Q: What surface of the target does this binder cover?

A: The target is a DUF995 domain-containing protein from Thauera. The 87-residue helical minibinder lies across one of its helices and the neighbouring loops and strands.

Q: The target sequence is: MNRLLACAAAALLLGACASTEKELIDKGMKPLDATRAQALLSGNTATGTTASGNGFIIYNAPDGTSRGKSGSSSDAGKWEVTSDGQHCNQWKTWRGGERRCAKLYEVDGEFRYFEGGKYGGRYKIEQGNPYRL

The starting binder is: SFGLDLFRRIRASGVLSDEQFRILERQFQAERERLRREYAPYADDPEARRNIERTAFALAFLKYEYLFSEEQQERIVALYDREAAAQ

Here is the predicted structure of the unmutated complex.
């Protein structure tokens, strides 16, 4: 309740949760290129919140495997960065096992991700695998 | 290998001075060796090897990014993208 209310209130005041990729592009922002996305994600942990308010912790190993936790749920998958800088994940069970790809934007010290132009969520990067996933 | 092919592209393009090229290549090799040691059980997996080399290059590039002009950075990124698409 409180986290959903706080997110909704922040979105109404700042418009951040409702932002589209087009809004960032119109402000002159560019997504991370493939090299920078690779260095950001590989061997590091993304900790964040989806657009719907669900928290997640995702470790992307340098060998192309991923591990994730969201609430009481956990999963394993594979990840890559495409040549145009999109971060793709394919989980065993999450998202129906579909390969999902997102462009990444650095905004105010965090990273926002957009799937097909639609806001998917935001995260920060922690070095390594501190949650032992 | 991704690394061999990418450095061939970078060399052929003329984007970097000989010194810049040597610095970047040496750092790439160091990063790759470190990651291979950490992930040795996956050494024979082609997908893992490719991702380790992509990571090694990206880390080396960012470490020495300050030595490259903005134009050099953009050209290297484009060459990386081209090689990633080819493999």
């Amino acid at each position: 309740m409180n986290r959903l209310l706080a997110c909704a209130a922040a979105a109404l005041l700042l418009g951040a949760c409702a932002s589209t990729e087009k809004e960032l592009i119109d402000k002159g922002m560019k997504p991370l290129d493939a090299t920078r996305a690779q260095a950001l994600l590989s061997g590091n942990t993304a900790t964040g919140t989806t657009a719907s308010g669900n928290g997640f912790i995702i470790y992307n190993a340098p060998d192309g495997t991923s591990r994730g936790k969201s609430g009481s749920s956990s999963d394993a998958g594979k990840w890559e960065v495409t040549s145009d800088g999109q971060h793709c994940n394919q989980w065993k069970t999450w998202r129906g096992g579909e390969r999902r790809c997102a462009k990444l934007y650095e905004v105010d010290g965090e990273f926002r991700y957009f799937e097909g132009g639609k806001y998917g969520g935001r995260y920060k990067i922690e070095q390594g695998n501190p949650y032992r996933l | 290998s991704f690394g061999l092919d990418l450095f061939r592209r970078i060399r052929a393009s003329g984007v970097l001075s000989d010194e810049q090229f040597r610095i970047l290549e040496r750092q790439f090799q160091a990063e790759r060796e470190r990651l291979r040691r950490e992930y040795a059980p996956y050494a024979d997996d082609p997908e893992a090897r490719r991702n380790i080399e992509r990571t090694a290059f990206a880390l080396a590039f960012l470490k020495y990014e300050y030595l490259f002009s903005e134009e050099q950075q953009e050209r290297i990124v484009a060459l990386y993208d081209r090689e990633a698409a080819a493999q």

How do they meet?

A: The binder's third helix runs along target Thr35, Gln38 and Ala39. Its second helix and the following loop cover target Pro62 and Asp63, while its fourth helix reaches target Asp33 and Ser83. Every structure and outcome here is computed, not measured.

Q: True or false: R54K with L59K strengthens binding.

A: True, predicted binding improves, and both mutations are carried forward. Binder Lys54 rests against target Gln38 as the arginine did. Binder Leu59 only packed against target Ala39, whereas Lys59 hydrogen-bonds to the backbone of target Ala39 and Ser42. An amine suits exposed carbonyls and may explain the gain, though the trial does not separate the mutations.

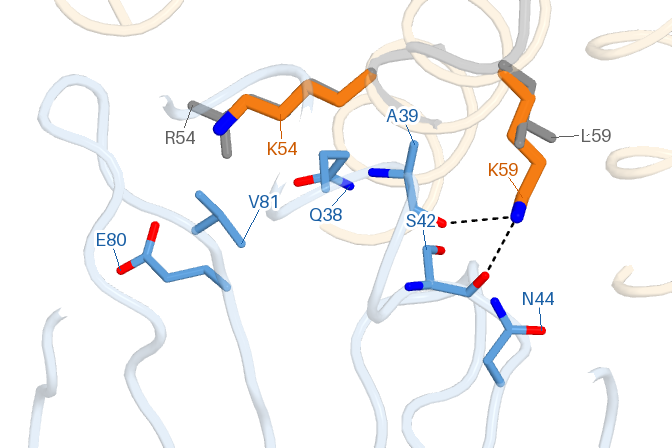
L59K and R54K near target Gln38, Ala39 and Ser42, with old side chains gray, new ones orange and target residues blue. In every panel, a dashed line is a polar contact in that particular model; the text follows the consensus of the predictions, so the two can differ.

Q: Does T55S with V77I cost us anything in binding?

A: Yes, some predicted binding is lost, so neither is kept. Binder Ser55 retains the hydrogen bonds to target Gln38 and Ser42 but loses threonine's packing against Ser42. Binder Ile77 touches target Asp33 as valine did. The missing methyl group may matter, although the bulkier isoleucine could also contribute.

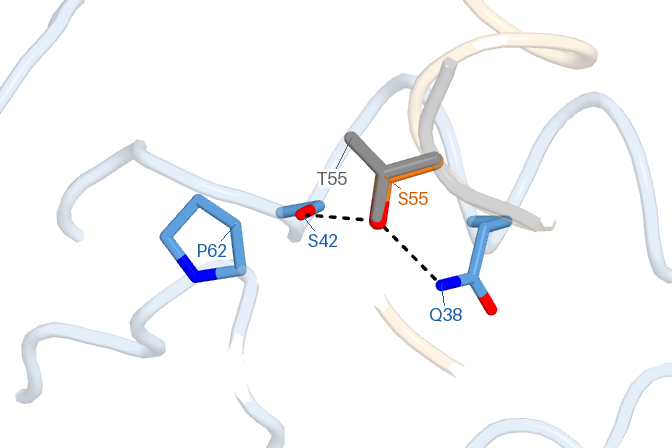
T55S beside target Gln38, Ser42 and Pro62.

Q: Is N51Y with K54L a neutral change?

A: No, it is predicted to be highly detrimental. In the running best, binder Asn51 hydrogen-bonds to target Gln38 and the Pro62 backbone and sits against Gly64, while binder Lys54 touches target Gln38. The variant cannot be placed reliably, so its contacts are unknown. A tyrosine ring may be too large for the asparagine's niche.

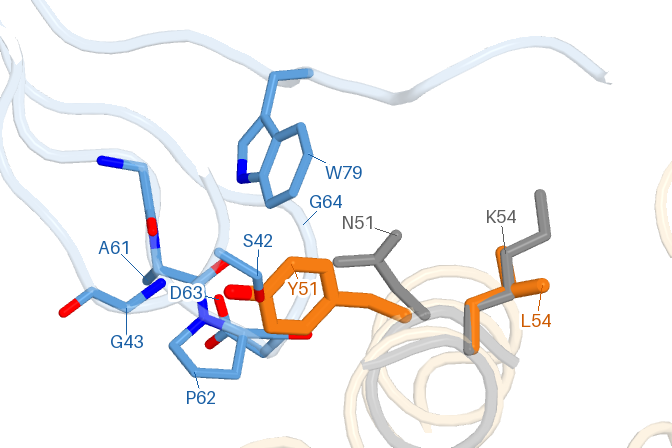
N51Y and K54L overlaid on the earlier design's pose, near target Ser42, Pro62, Gly64 and Trp79.

Q: Explain what N51W with Y80T does to binding.

A: It severely impairs predicted binding and leaves no trustworthy pose. Tryptophan is unlikely to reproduce the hydrogen bonds of binder Asn51, and threonine offers much less surface than binder Tyr80, which lay against target Ala34 and Thr35. Either mutation could be responsible.

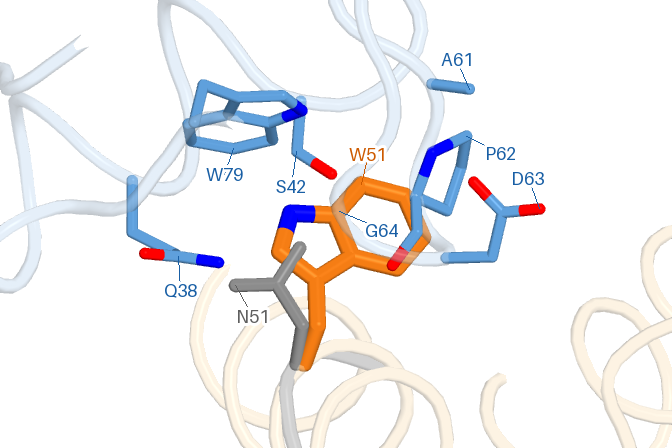
N51W overlaid on the earlier design's pose, near target Gln38, Pro62 and Trp79.

Q: Is K54S with Y80H predicted to improve on the running best?

A: No, it is a large step backward. Binder Ser54 still touches target Gln38. Binder His80 gains a hydrogen bond to target Thr35 but gives up tyrosine's contact with Ala34. Elsewhere, binder Ala84 leaves target Ser83, and binder Asp81 comes close to target Asp33. Altered packing and charge repulsion along the fourth helix may outweigh the new bond.

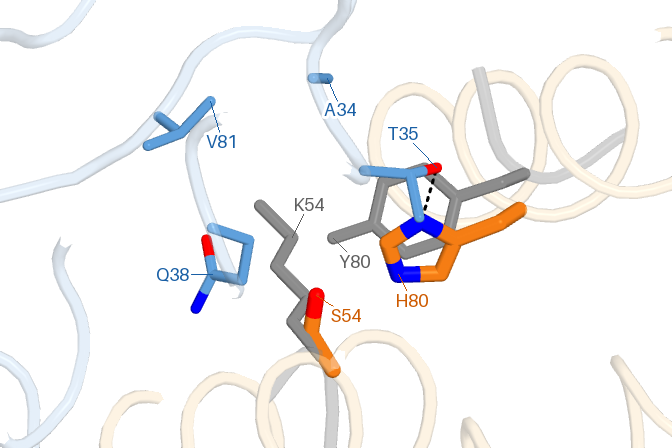
Y80H and K54S with target Ala34, Thr35, Gln38 and Val81.

Q: True or false: N51L with V77Y strengthens binding.

A: False; predicted binding gets much weaker, and the binder's placement becomes uncertain. Leucine is close in size to binder Asn51 but cannot make its side-chain hydrogen bonds, suggesting that polarity matters there. However, tyrosine also adds considerable bulk where binder Val77 met target Asp33.

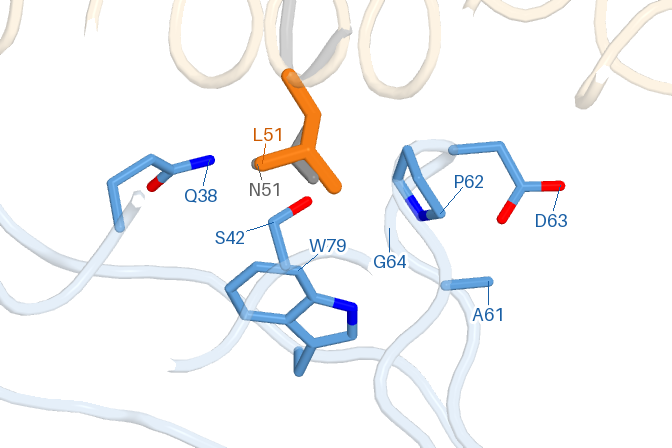
N51L overlaid on the earlier design's pose, near target Gln38, Pro62 and Gly64.

Q: Does L35Q with L62M cost us anything?

A: Yes, a great deal of predicted binding is lost. Binder Gln35 still meets target Pro62, but a polar amide is probably a poorer partner than leucine for that nonpolar ring. Binder Met62 lies against target Arg36, abandoning leucine's contact with Ala39. Both changes may contribute.

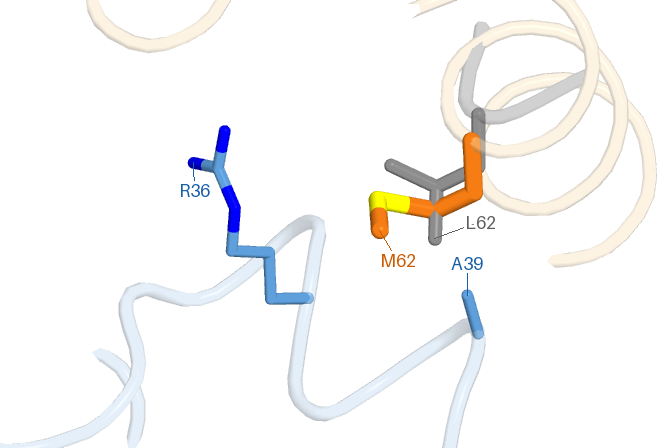
L62M beside target Arg36 and Ala39.

Q: Is L35T alone neutral as far as binding goes?

A: No, it is strongly detrimental in the prediction. Binder Thr35 still touches target Pro62, yet hydrogen bonds disappear between binder Lys59 and target Ala39 and between binder Gln73 and target Arg36. New contacts elsewhere do not compensate. This single mutation suggests that leucine's longer, nonpolar side chain helps seat the whole binder.

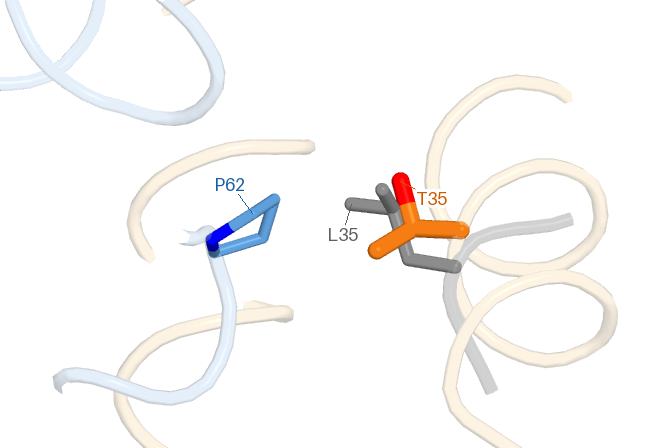
L35T beside target Pro62.

Q: Explain what E47A with N51Q does to binding.

A: It impairs predicted binding. Binder position 47 has no lasting target contact either way. Binder Gln51 keeps the hydrogen bond to target Gln38 but bonds to the backbone of Trp79 instead of Pro62, and binder Ile52 loses its packing against that proline. Even with the amide preserved, an extra methylene seems to disturb the fit.

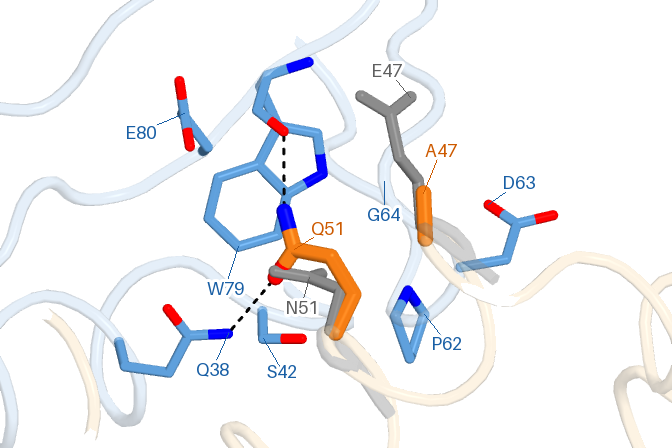
N51Q and E47A with target Gln38, Pro62, Asp63, Gly64 and Trp79.

Q: Is D81S predicted to improve on the running best?

A: Yes, it is an improvement and is carried forward. Binder Asp81 only grazed target Ala34 and Ser83, whereas Ser81 hydrogen-bonds to the target's Ser83 backbone. A small hydroxyl appears to suit this edge, and removing a negative charge in the vicinity of target Asp33 may also help.

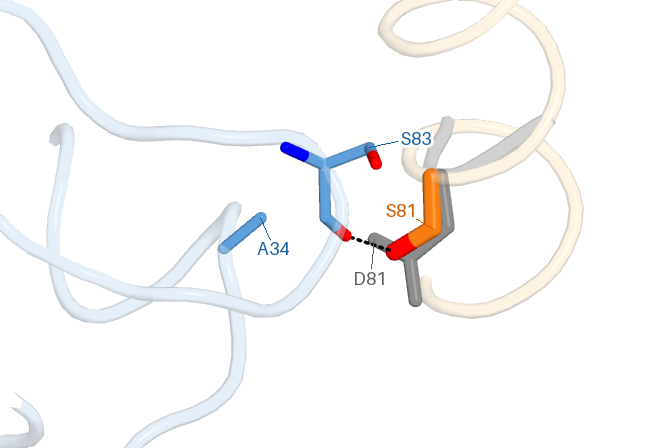
D81S with target Ala34 and Ser83.

Q: True or false: Y42T with A84V strengthens binding.

A: True, predicted binding improves, and both join the running best. Binder Tyr42 leaned against target Asp63, while Thr42 hydrogen-bonds to it, plausibly a better match for an acidic residue. Binder Val84 keeps alanine's contact with target Ser83 and offers more packing surface. Their separate contributions are unknown.

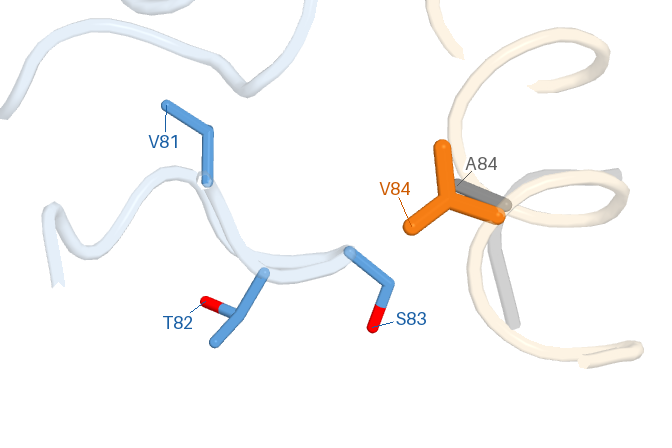
A84V beside target Val81, Thr82 and Ser83.

Q: Does I52K with V77L cost us anything?

A: Yes, the predicted loss is large. Binder Lys52 keeps isoleucine's contacts with target Pro62 and also reaches Asp63, but binder Tyr39 and Thr42 lose their hold on that aspartate. Binder residue 77 shifts from target Asp33 to Thr35, and binder Lys59 loses its bond to target Ala39. Placing lysine near an acid may disrupt more than it adds.

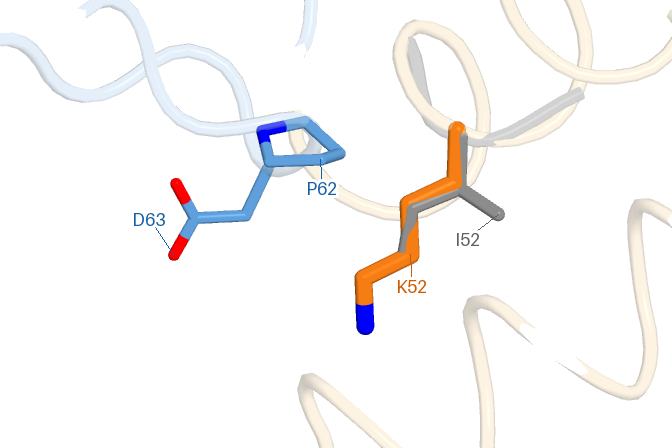
I52K beside target Pro62 and Asp63.

Q: Is Q27E with E47A a neutral change?

A: Yes, it is predicted to be neutral, and the running best stands. Neither binder position contacts the target consistently, before or after. This hints that N51Q caused the earlier loss when paired with E47A.

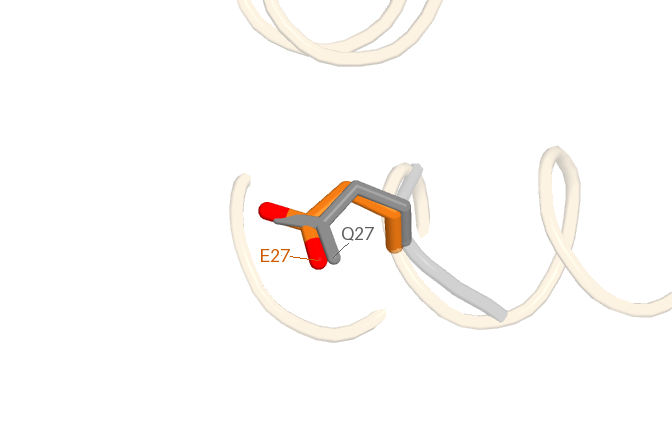
Q27E, with no target residue close enough to draw.

Q: Explain what I52M with L62F does to binding.

A: It impairs predicted binding. Binder Met52 still touches target Pro62, but their backbones no longer share a hydrogen bond. Binder Phe62 covers target Arg36 as well as Ala39, while binder Gln73 loses its bond to that arginine and binder Phe61 leaves target Thr35. The larger ring may crowd its neighbours, though neither mutation is tested alone.

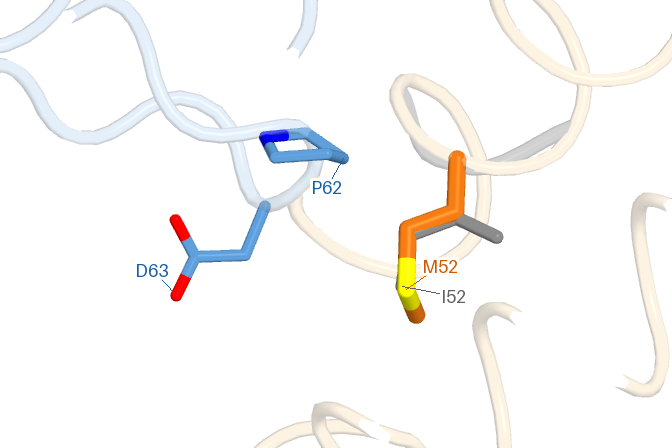
I52M beside target Pro62 and Asp63.

Q: Is R26E predicted to improve on the running best?

A: No, it is roughly equal and is not kept. Neither arginine nor glutamate at binder position 26 makes a stable contact with the target, which probably explains why reversing the charge matters so little.

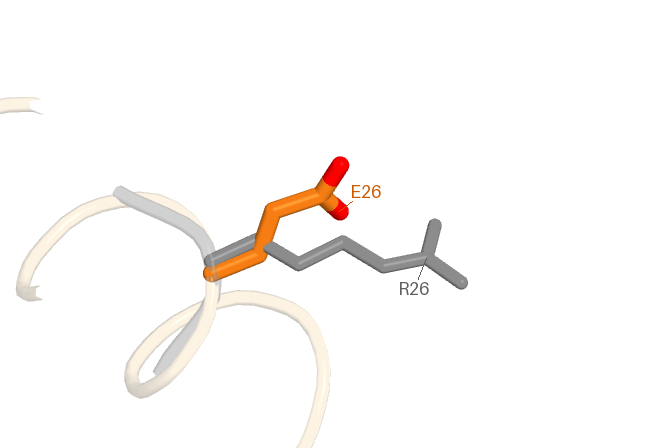
R26E, with no target residue near enough to show.

Q: True or false: L35K with E65I strengthens binding.

A: False; predicted binding gets far weaker, with no dependable pose. Lysine puts a charge where binder Leu35 covered target Pro62, and isoleucine cannot form the salt bridge that binder Glu65 made with target Arg36. Either change could account for the loss.

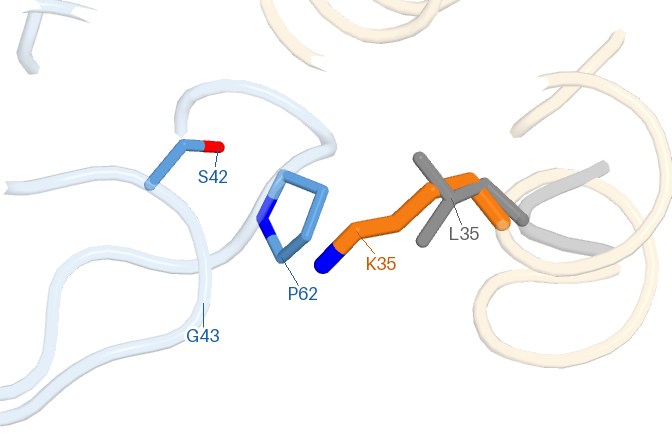
L35K overlaid on the earlier design's pose, near target Ser42, Gly43 and Pro62.

Q: Which design is best overall?

A: The one carrying Y42T, R54K, L59K, D81S and A84V. It is predicted to bind far better than the start, with a confidently modelled interface.

Its sequence is: SFGLDLFRRIRASGVLSDEQFRILERQFQAERERLRREYAPTADDPEARRNIEKTAFAKAFLKYEYLFSEEQQERIVALYSREVAAQ

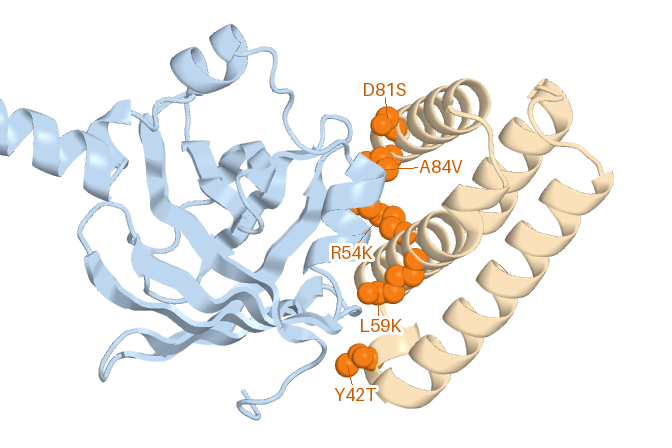
The final complex, with the target pale blue, the binder pale orange and side chains that differ from the start as orange spheres.

Q: What does this target want from a binder?

A: The predictions favor nonpolar cover for target Pro62 from binder Leu35 and Ile52, bordered by hydroxyls: binder Tyr39 bonding to target Tyr59, and binder Thr42 to target Asp63. In the centre, they favor compact polar side chains, binder Asn51 and Thr55, around target Gln38, with binder Lys59 reaching the backbone of target Ala39 and Ser42.

Along the target helix, the best model packs binder Ala58, Phe61, Leu62 and Tyr80, and holds target Arg36 with binder Glu65 and Gln73. At the edge, it pairs binder Val77 with target Asp33, and the small binder residues Ser81 and Val84 with target Ser83.

The clearest things to avoid in the binder are threonine at position 35 and aspartate at 81. With less certainty, because those mutations come in pairs, the predictions also disfavor other polar residues at 35, larger or nonpolar ones at 51, replacements for Ile52, Leu62 or Tyr80, and extra bulk at 77.